# Mutations in a minibinder against UPF0738 protein LQ50_19070

Target, UPF0738 protein LQ50_19070 from Bacillaceae: MKKLEVEKIIVEKDQYTAIMQEEIDKELAKTLQAGGRMLVDSDGLAFVYILEDESSFYYVAFSQATWPQLHEVLSQSASLTLRLNNDITIELVSIVEELSFLTENIEGNSNYGEEMEKAVQEFFN

Starting binder, 67 residues: MDLEELRKYPALIRIVEEEIKRAEESGRSFGFAQYGVAFAYINGKVIVELTKDEKEVEKALEELDNQ

Backbone model:
Amino acid sequence: MKKLEVEKIIVEKDQYTAIMQEEIDKELAKTLQAGGRMLVDSDGLAFVYILEDESSFYYVAFSQATWPQLHEVLSQSASLTLRLNNDITIELVSIVEELSFLTENIEGNSNYGEEMEKAVQEFFN
Amino acid sequence: MDLEELRKYPALIRIVEEEIKRAEESGRSFGFAQYGVAFAYINGKVIVELTKDEKEVEKALEELDNQ
């Protein structure tokens, strides 16, 4: 799994921006597109947004440290951009819709595991 | 470990089948990573990848089946 960690989500001029823990190589970043899909990482207690190129998926992880601002994005229906490096940012299309579906689907669903269920309840409700 | 070997863990397969059914009913993709396994159901295809060592995955899935 090609897992890419988000360090933090910042707010600048009413814009939410996710900052990568490590900058993405310029050549790779040019090929990436927002996939418009999210997954749940129950092992890592994270929500994962999918980036795509022609042949591969890349998994951008939003761990619990980012959840306060991620919750703001959800509750305000705000746009969220991802800064891959100093030169390239992309909009994480559909993130509000996907996050809303996942948080709702996890509620009362033991398939995602008790720890994930509890964490989501605590931080998103 | 591949998808065919994972089919011998009935608790995991039950979870995956339940969530695939929900995804189909809602018209959405499905995916999660748990027990050292990442699953994604995208465009009618199941994609499987190990996120931990095969031995750790086997231990976690055996524990799941023994609950």

The binder's first strand pairs with the target's R37–D41 strand and the following loop at S42 and D43. Nearby, target L39, I50, F57 and Y59 form a largely hydrophobic patch. The binder's second helix and the loop after it meet target E98, F101, N105, N109, N111 and Y112.

All structures and outcomes are computed rather than measured, with each mutant judged by how a structure predictor scores its interface. Mutations are made in the working design, the best binder so far, which stays unchanged unless a mutant outperforms it.

## R28G

Problem: Binder loop residue R28 forms a salt bridge with target E98 and rests against F101. What does glycine do here?

Solution: Predicted binding is essentially unchanged, and R28 stays. G28 makes no lasting contact, suggesting that the arginine's interactions contribute little in this design.

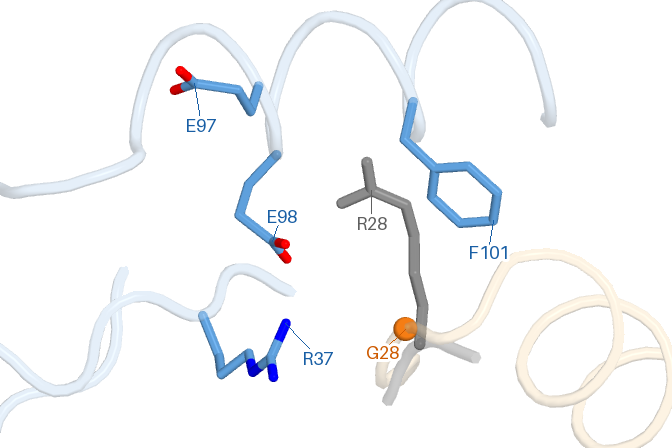
R28G, with the old side chain gray, the new one orange and target R37, E97, E98 and F101 blue. Each close-up shows one of several predicted models, with close polar atoms joined by dashes; the text counts only contacts that most of the models share.

## E18S and G31W

Problem: In the binder, helix residue E18 hydrogen-bonds to target N111, and strand residue G31 pairs with the backbone of target V40. How do serine and tryptophan fare?

Solution: The mutant underperforms in silico and cannot be placed reliably on the target. Tryptophan may crowd the paired strands, though neither mutation is tested alone.

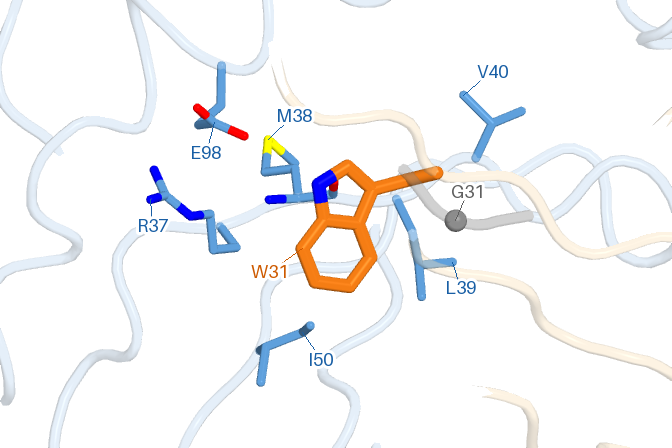
G31W with target R37, M38, L39 and V40.

## S26R and A40L

Problem: Binder S26, in the second helix, grazes target F101, while binder A40, in the second strand, has no stable partner. What follows from enlarging both?

Solution: The predicted effect is strongly positive, and this becomes the working design. R26 lies against target F101, and L40 against target L39, I50 and F57. Binder E49 gains a hydrogen bond to target Y59, while binder A33 loses one to target D43. Covering more hydrophobic surface probably helps, but the credit cannot be divided.

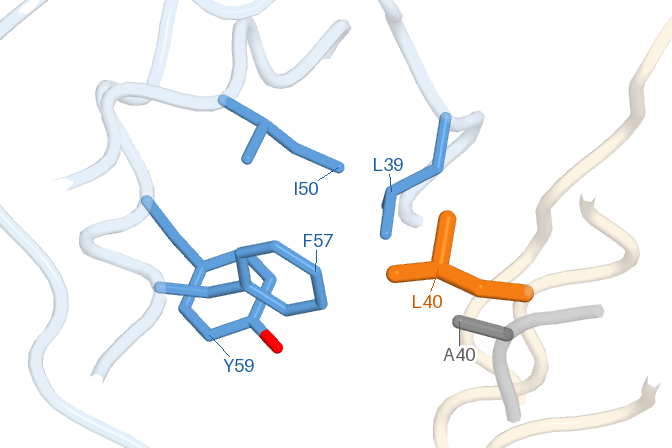
A40L with target L39, I50, F57 and Y59.

## F30R

Problem: F30, in the binder's first strand, only brushes target Y112. How does arginine compare?

Solution: It is predicted to bind far more weakly. R30 meets target F101 and N105 and hydrogen-bonds to Y112, but binder F32 loses target Y112 and binder E49 loses target M1. Partly burying a charge may cost more than the new contacts return.

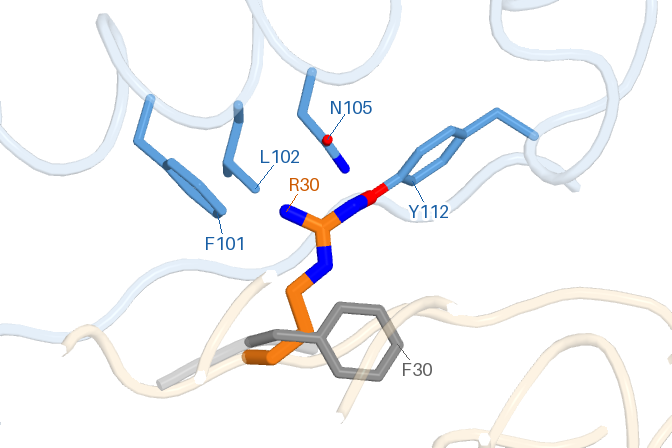
F30R with target F101, L102, N105 and Y112.

## G31S, L40Y and E49R

Problem: Across the binder's sheet, G31 pairs with target V40, L40 covers the hydrophobic patch, and E49 hydrogen-bonds to target M1 and Y59. What happens when all three change?

Solution: The mutant is far inferior by the score, with no dependable binding arrangement. Crowding at positions 31 and 40 or the charge reversal could be responsible.

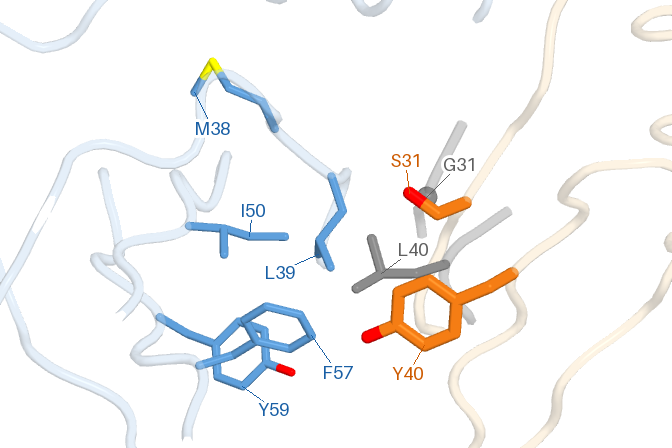
L40Y and G31S with target L39, I50, F57 and Y59.

## E19D, R28M and Y35F

Problem: Binder helix residue E19 hydrogen-bonds to target N105, N109, N111 and Y112. In the binder's loops, R28 bridges to target E98 and the Y35 backbone bonds to target D43. What do these substitutions do?

Solution: They are predicted to diminish binding sharply. M28 still touches target E98 and F101, and F35 keeps its backbone bond, but D19 scarcely reaches the target. The shorter acid is a likely cause.

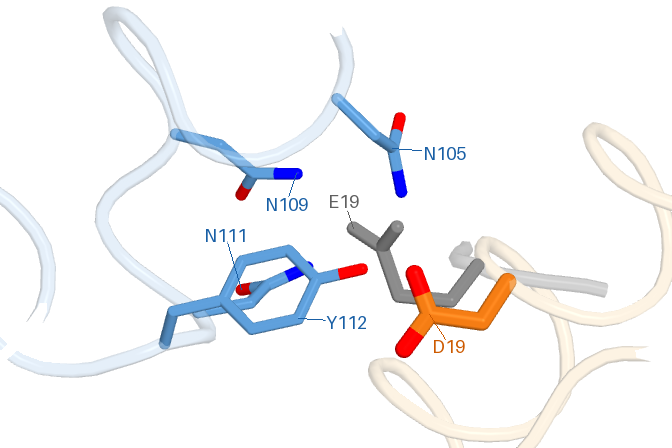
E19D with target N105, N109, N111 and Y112.

## E19L

Problem: Binder E19 bonds to the target's asparagine cluster and Y112. How does a nonpolar residue of similar size perform?

Solution: Leucine underperforms by a wide margin in silico. It touches target Y112 but forms no hydrogen bonds there. New bonds from binder R22 to target N105 do not compensate, suggesting that the carboxylate's network matters.

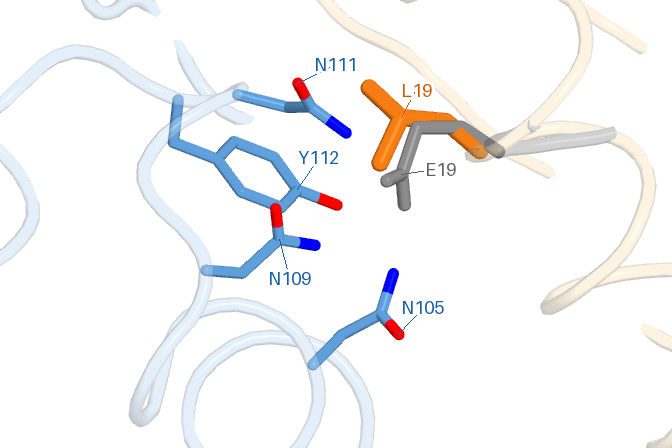
E19L with target N105, N109, N111 and Y112.

## F30R and Y35E

Problem: Binder F30 lightly touches target Y112, and binder Y35 bonds through its backbone to target D43. What if both become charged?

Solution: The predicted effect is strongly negative, and the binder's placement becomes uncertain. F30R is unfavorable alone, so the part played by Y35E is unclear.

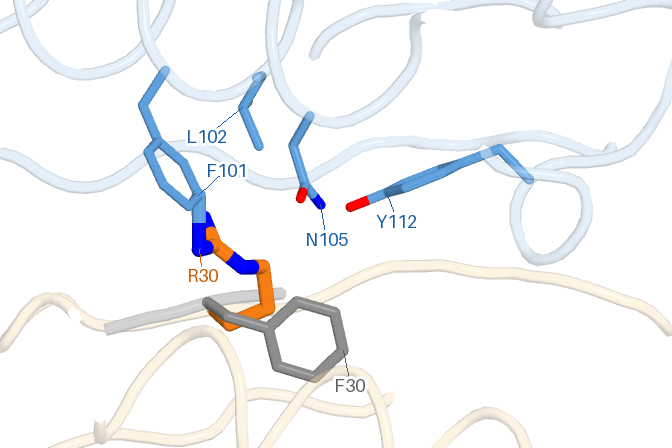
F30R with target F101, L102, N105 and Y112.

## R22K, G31S and A33S

Problem: Binder helix residue R22 skims target N105 and N109. Binder G31 and A33 pair with target V40, and A33 also contacts target D41 and S42. How do these modest substitutions fare?

Solution: Much weaker binding is predicted. K22 remains peripheral, and S33 adds hydrogen bonds to target D41 and D43. However, S31 presses on target L39 and loses the V40 bond, so disturbed strand pairing may be the cause.

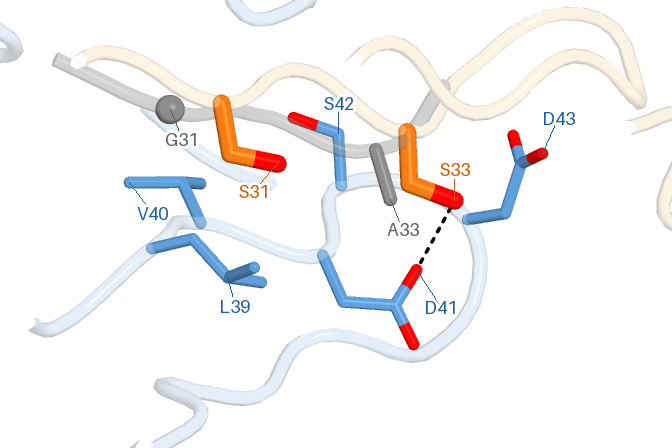
A33S and G31S with target L39, V40, D41, S42 and D43.

## G31I

Problem: Binder G31 engages target V40 through its backbone. What does adding a branched hydrophobic side chain do?

Solution: It is predicted to diminish binding greatly. I31 keeps the backbone bond and touches target L39, but binder F32, L40 and I47 lose contact with target V40, I50 and F57, respectively. The side chain probably wedges the surfaces apart.

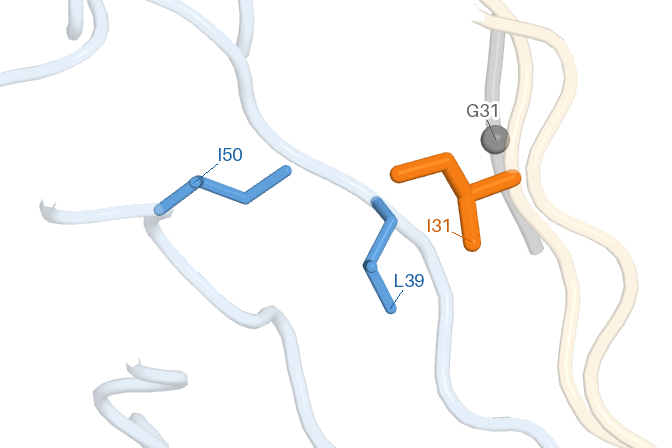
G31I with target L39 and I50.

## Y35K and L40I

Problem: Binder Y35 bonds to target D43, and binder L40 sits against target L39, I50 and F57. How do lysine and isoleucine compare?

Solution: The pair is inferior by the score. K35 retains the backbone bond, while I40 keeps leucine's partners and adds target Y59. The contacts do not explain the decline.

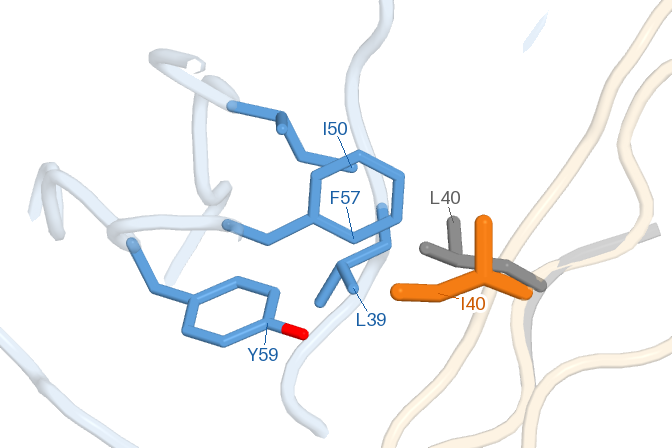
L40I with target L39, I50, F57 and Y59.

## R26S and G31T

Problem: Binder R26 leans on target F101, and binder G31 pairs with target V40. What do hydroxyl-bearing replacements do?

Solution: This mutant underperforms heavily in silico. S26 hardly reaches F101, and T31 meets target L39 while losing the backbone bond. Both may contribute, with threonine fitting the pattern of crowding at position 31.

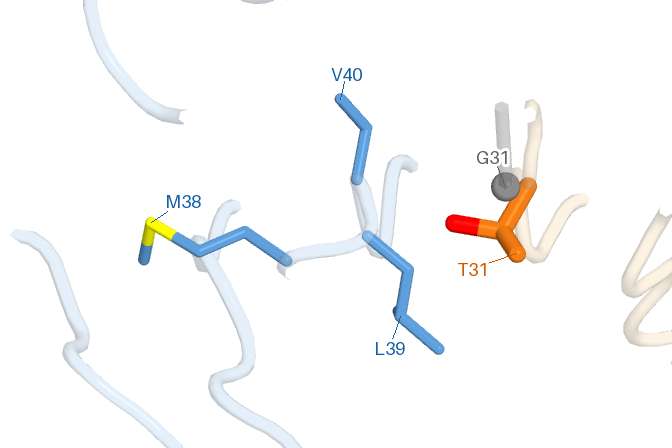
G31T with target M38, L39 and V40.

## R28K, G31F and Q34F

Problem: Binder R28 bridges to target E98, while first-strand residues G31 and Q34 contact target V40 and S42. What follows from a lysine and two phenylalanines?

Solution: Binding is predicted to be far weaker, and no trustworthy complex emerges. F31 is the leading suspect, given the result for G31I alone.

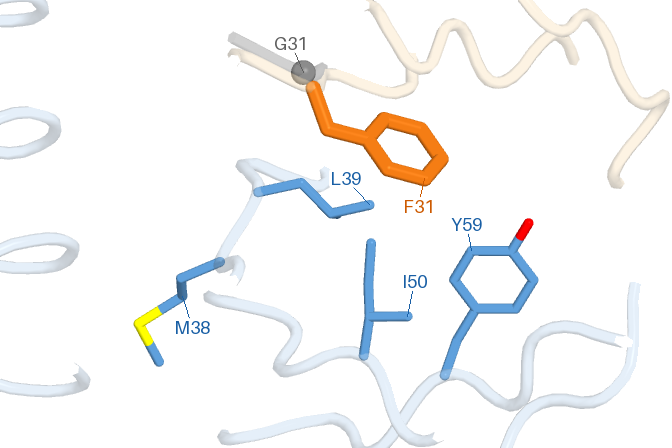
G31F with target M38, L39, I50 and Y59.

## R26K, F32M and Q34F

Problem: Binder R26 touches target F101, while first-strand F32 lies against target V40 and Y112, and binder Q34 against target S42. How does this combination perform?

Solution: It is predicted to boost binding and becomes the working design. K26 keeps F101, M32 keeps only Y112, and F34 makes glancing contacts. Binder E19 also loses target Y112. Flexible methionine may fit more comfortably, but the contacts do not account for the gain.

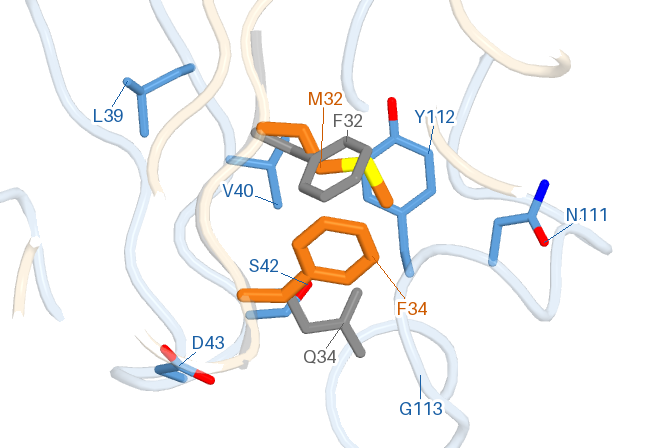
F32M and Q34F with target V40, S42, D43, N111 and Y112.

## E18S, R28H and M32Y

Problem: Binder E18 bonds to target N111, binder R28 bridges to target E98, and binder M32 rests on target Y112. What is the effect of replacing them?

Solution: The predicted effect is negative. S18 loses its hydrogen bond, H28 trades the salt bridge for a hydrogen bond, and Y32 adds a bond to the backbone of target N111. The losses may outweigh that gain, but no single cause is isolated.

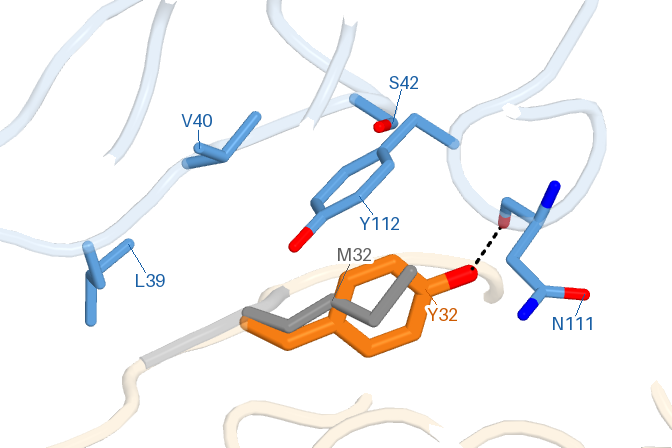
M32Y with target V40, S42, N111 and Y112.

## E19D, R22K and L50M

Problem: Binder E19 bonds to target N105, N109 and N111. Binder R22 grazes that cluster, and L50, in the binder's third strand, grazes target M1. How do three conservative mutations fare?

Solution: By the score, they are far inferior. K22 and M50 remain marginal, D19 bonds only to N111, and binder S29 loses its bond to target R37. Aspartate again appears too short.

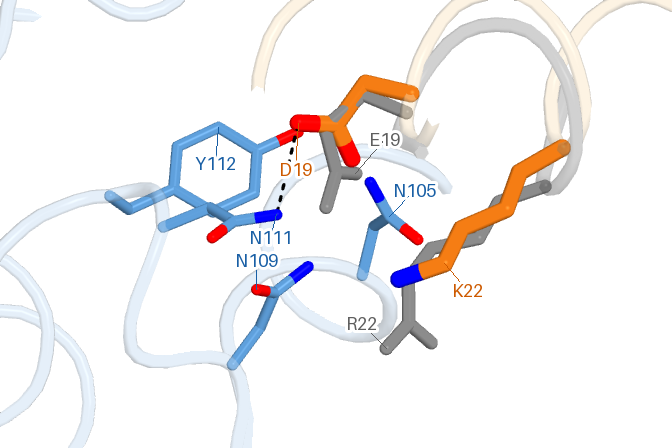
E19D and R22K with target N105, N109, N111 and Y112.

## F34Q

Problem: Binder F34 sits loosely near target S42, D43 and N111. What does restoring glutamine do?

Solution: The mutant is predicted to bind more tightly and becomes the working design. Q34 settles against target S42, and binder E19 regains contact with target Y112. An amide probably suits this polar loop better, which suggests that the earlier gain comes from R26K, F32M or both.

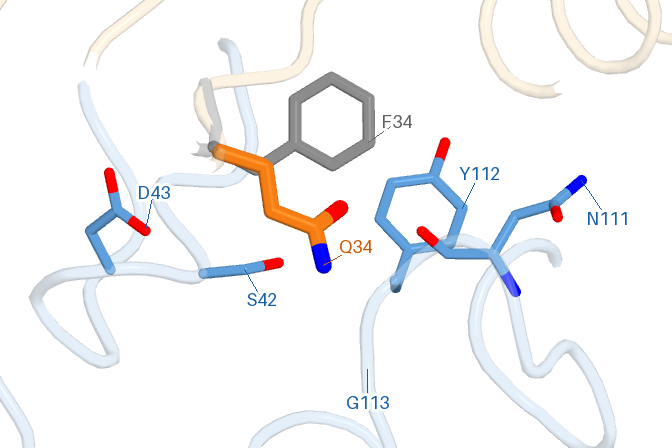
F34Q with target S42, D43, N111 and Y112.

## E19D, L40Y and E49K

Problem: Binder E19 holds the target's asparagine cluster, binder L40 covers the hydrophobic patch, and binder E49 bonds to target Y59. What happens when they change together?

Solution: The mutant underperforms severely in silico, leaving its position on the target unresolved. Reduced reach, added bulk and reversed charge are all plausible causes.

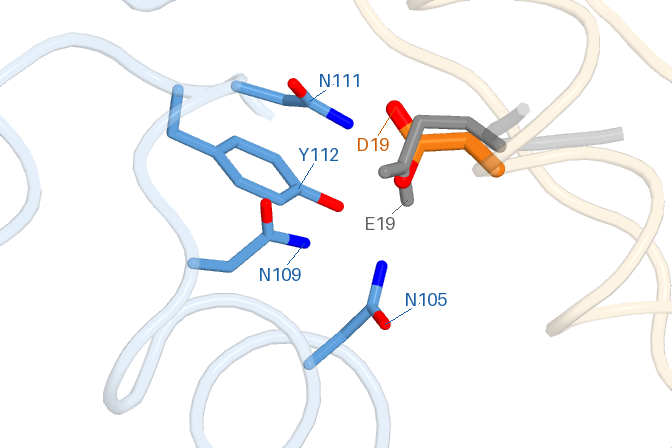
E19D with target N105, N109, N111 and Y112.

## R28K and Q34F

Problem: Binder R28 contacts target E98 and F101, and binder Q34 touches target S42. How do lysine and phenylalanine perform?

Solution: Together they are predicted to diminish binding. K28 keeps both partners and adds a salt bridge to target E97, while F34 makes only faint contacts. Since glutamine outperforms phenylalanine in the direct comparison, Q34F could explain the drop.

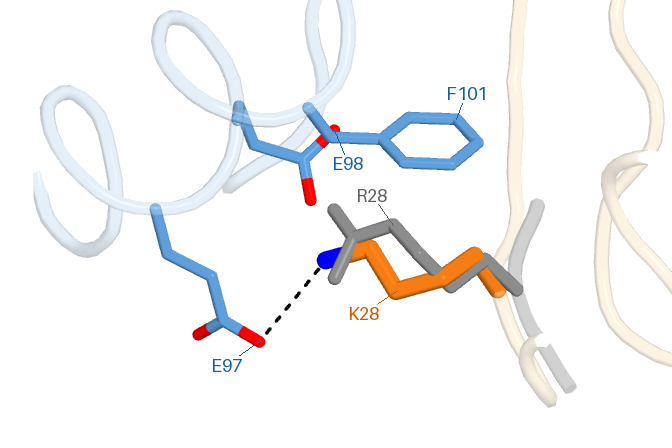
R28K with target E97, E98 and F101.

## What this target wants from a binder

The best design is the one produced by F34Q. It differs from the start by S26K, F32M and A40L, is predicted to bind far more tightly, and has a confidently modelled interface.

Final sequence: MDLEELRKYPALIRIVEEEIKRAEEKGRSFGMAQYGVAFLYINGKVIVELTKDEKEVEKALEELDNQ

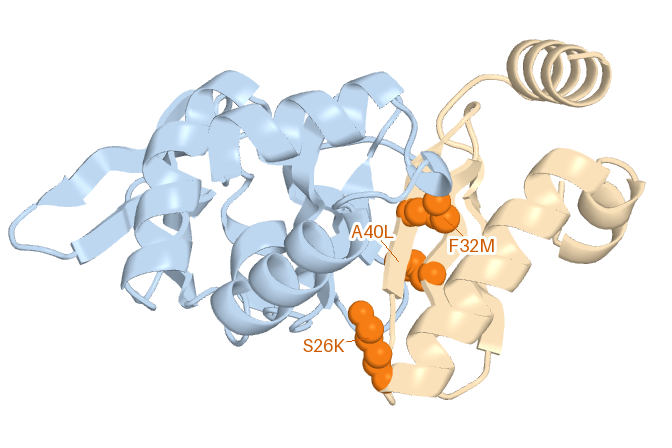
The final complex, with the target pale blue, the binder pale orange and side chains that differ from the start as orange spheres.

The predictions favor a binder strand that pairs closely with target V40 and S42 through G31 and A33. Every mutant with a side chain at position 31 underperforms, probably for lack of room beside target L39. They also favor glutamate at binder position 19, long and polar enough to reach target N105, N109 and N111.

Around this core, the preferred binder has leucine at 40 against target L39, I50 and F57, a long side chain at 26 against target F101, and methionine at 32 against target Y112, although these gains appear only in combinations. Glutamine suits position 34, while the salt bridge at 28 seems dispensable.

The predictions argue against arginine at 30, leucine or aspartate at 19, and phenylalanine at 34. Less certainly, they disfavor tyrosine at 40 and a positive charge at 49. Added contacts count for little when the strand pairing or the glutamate's network is disturbed.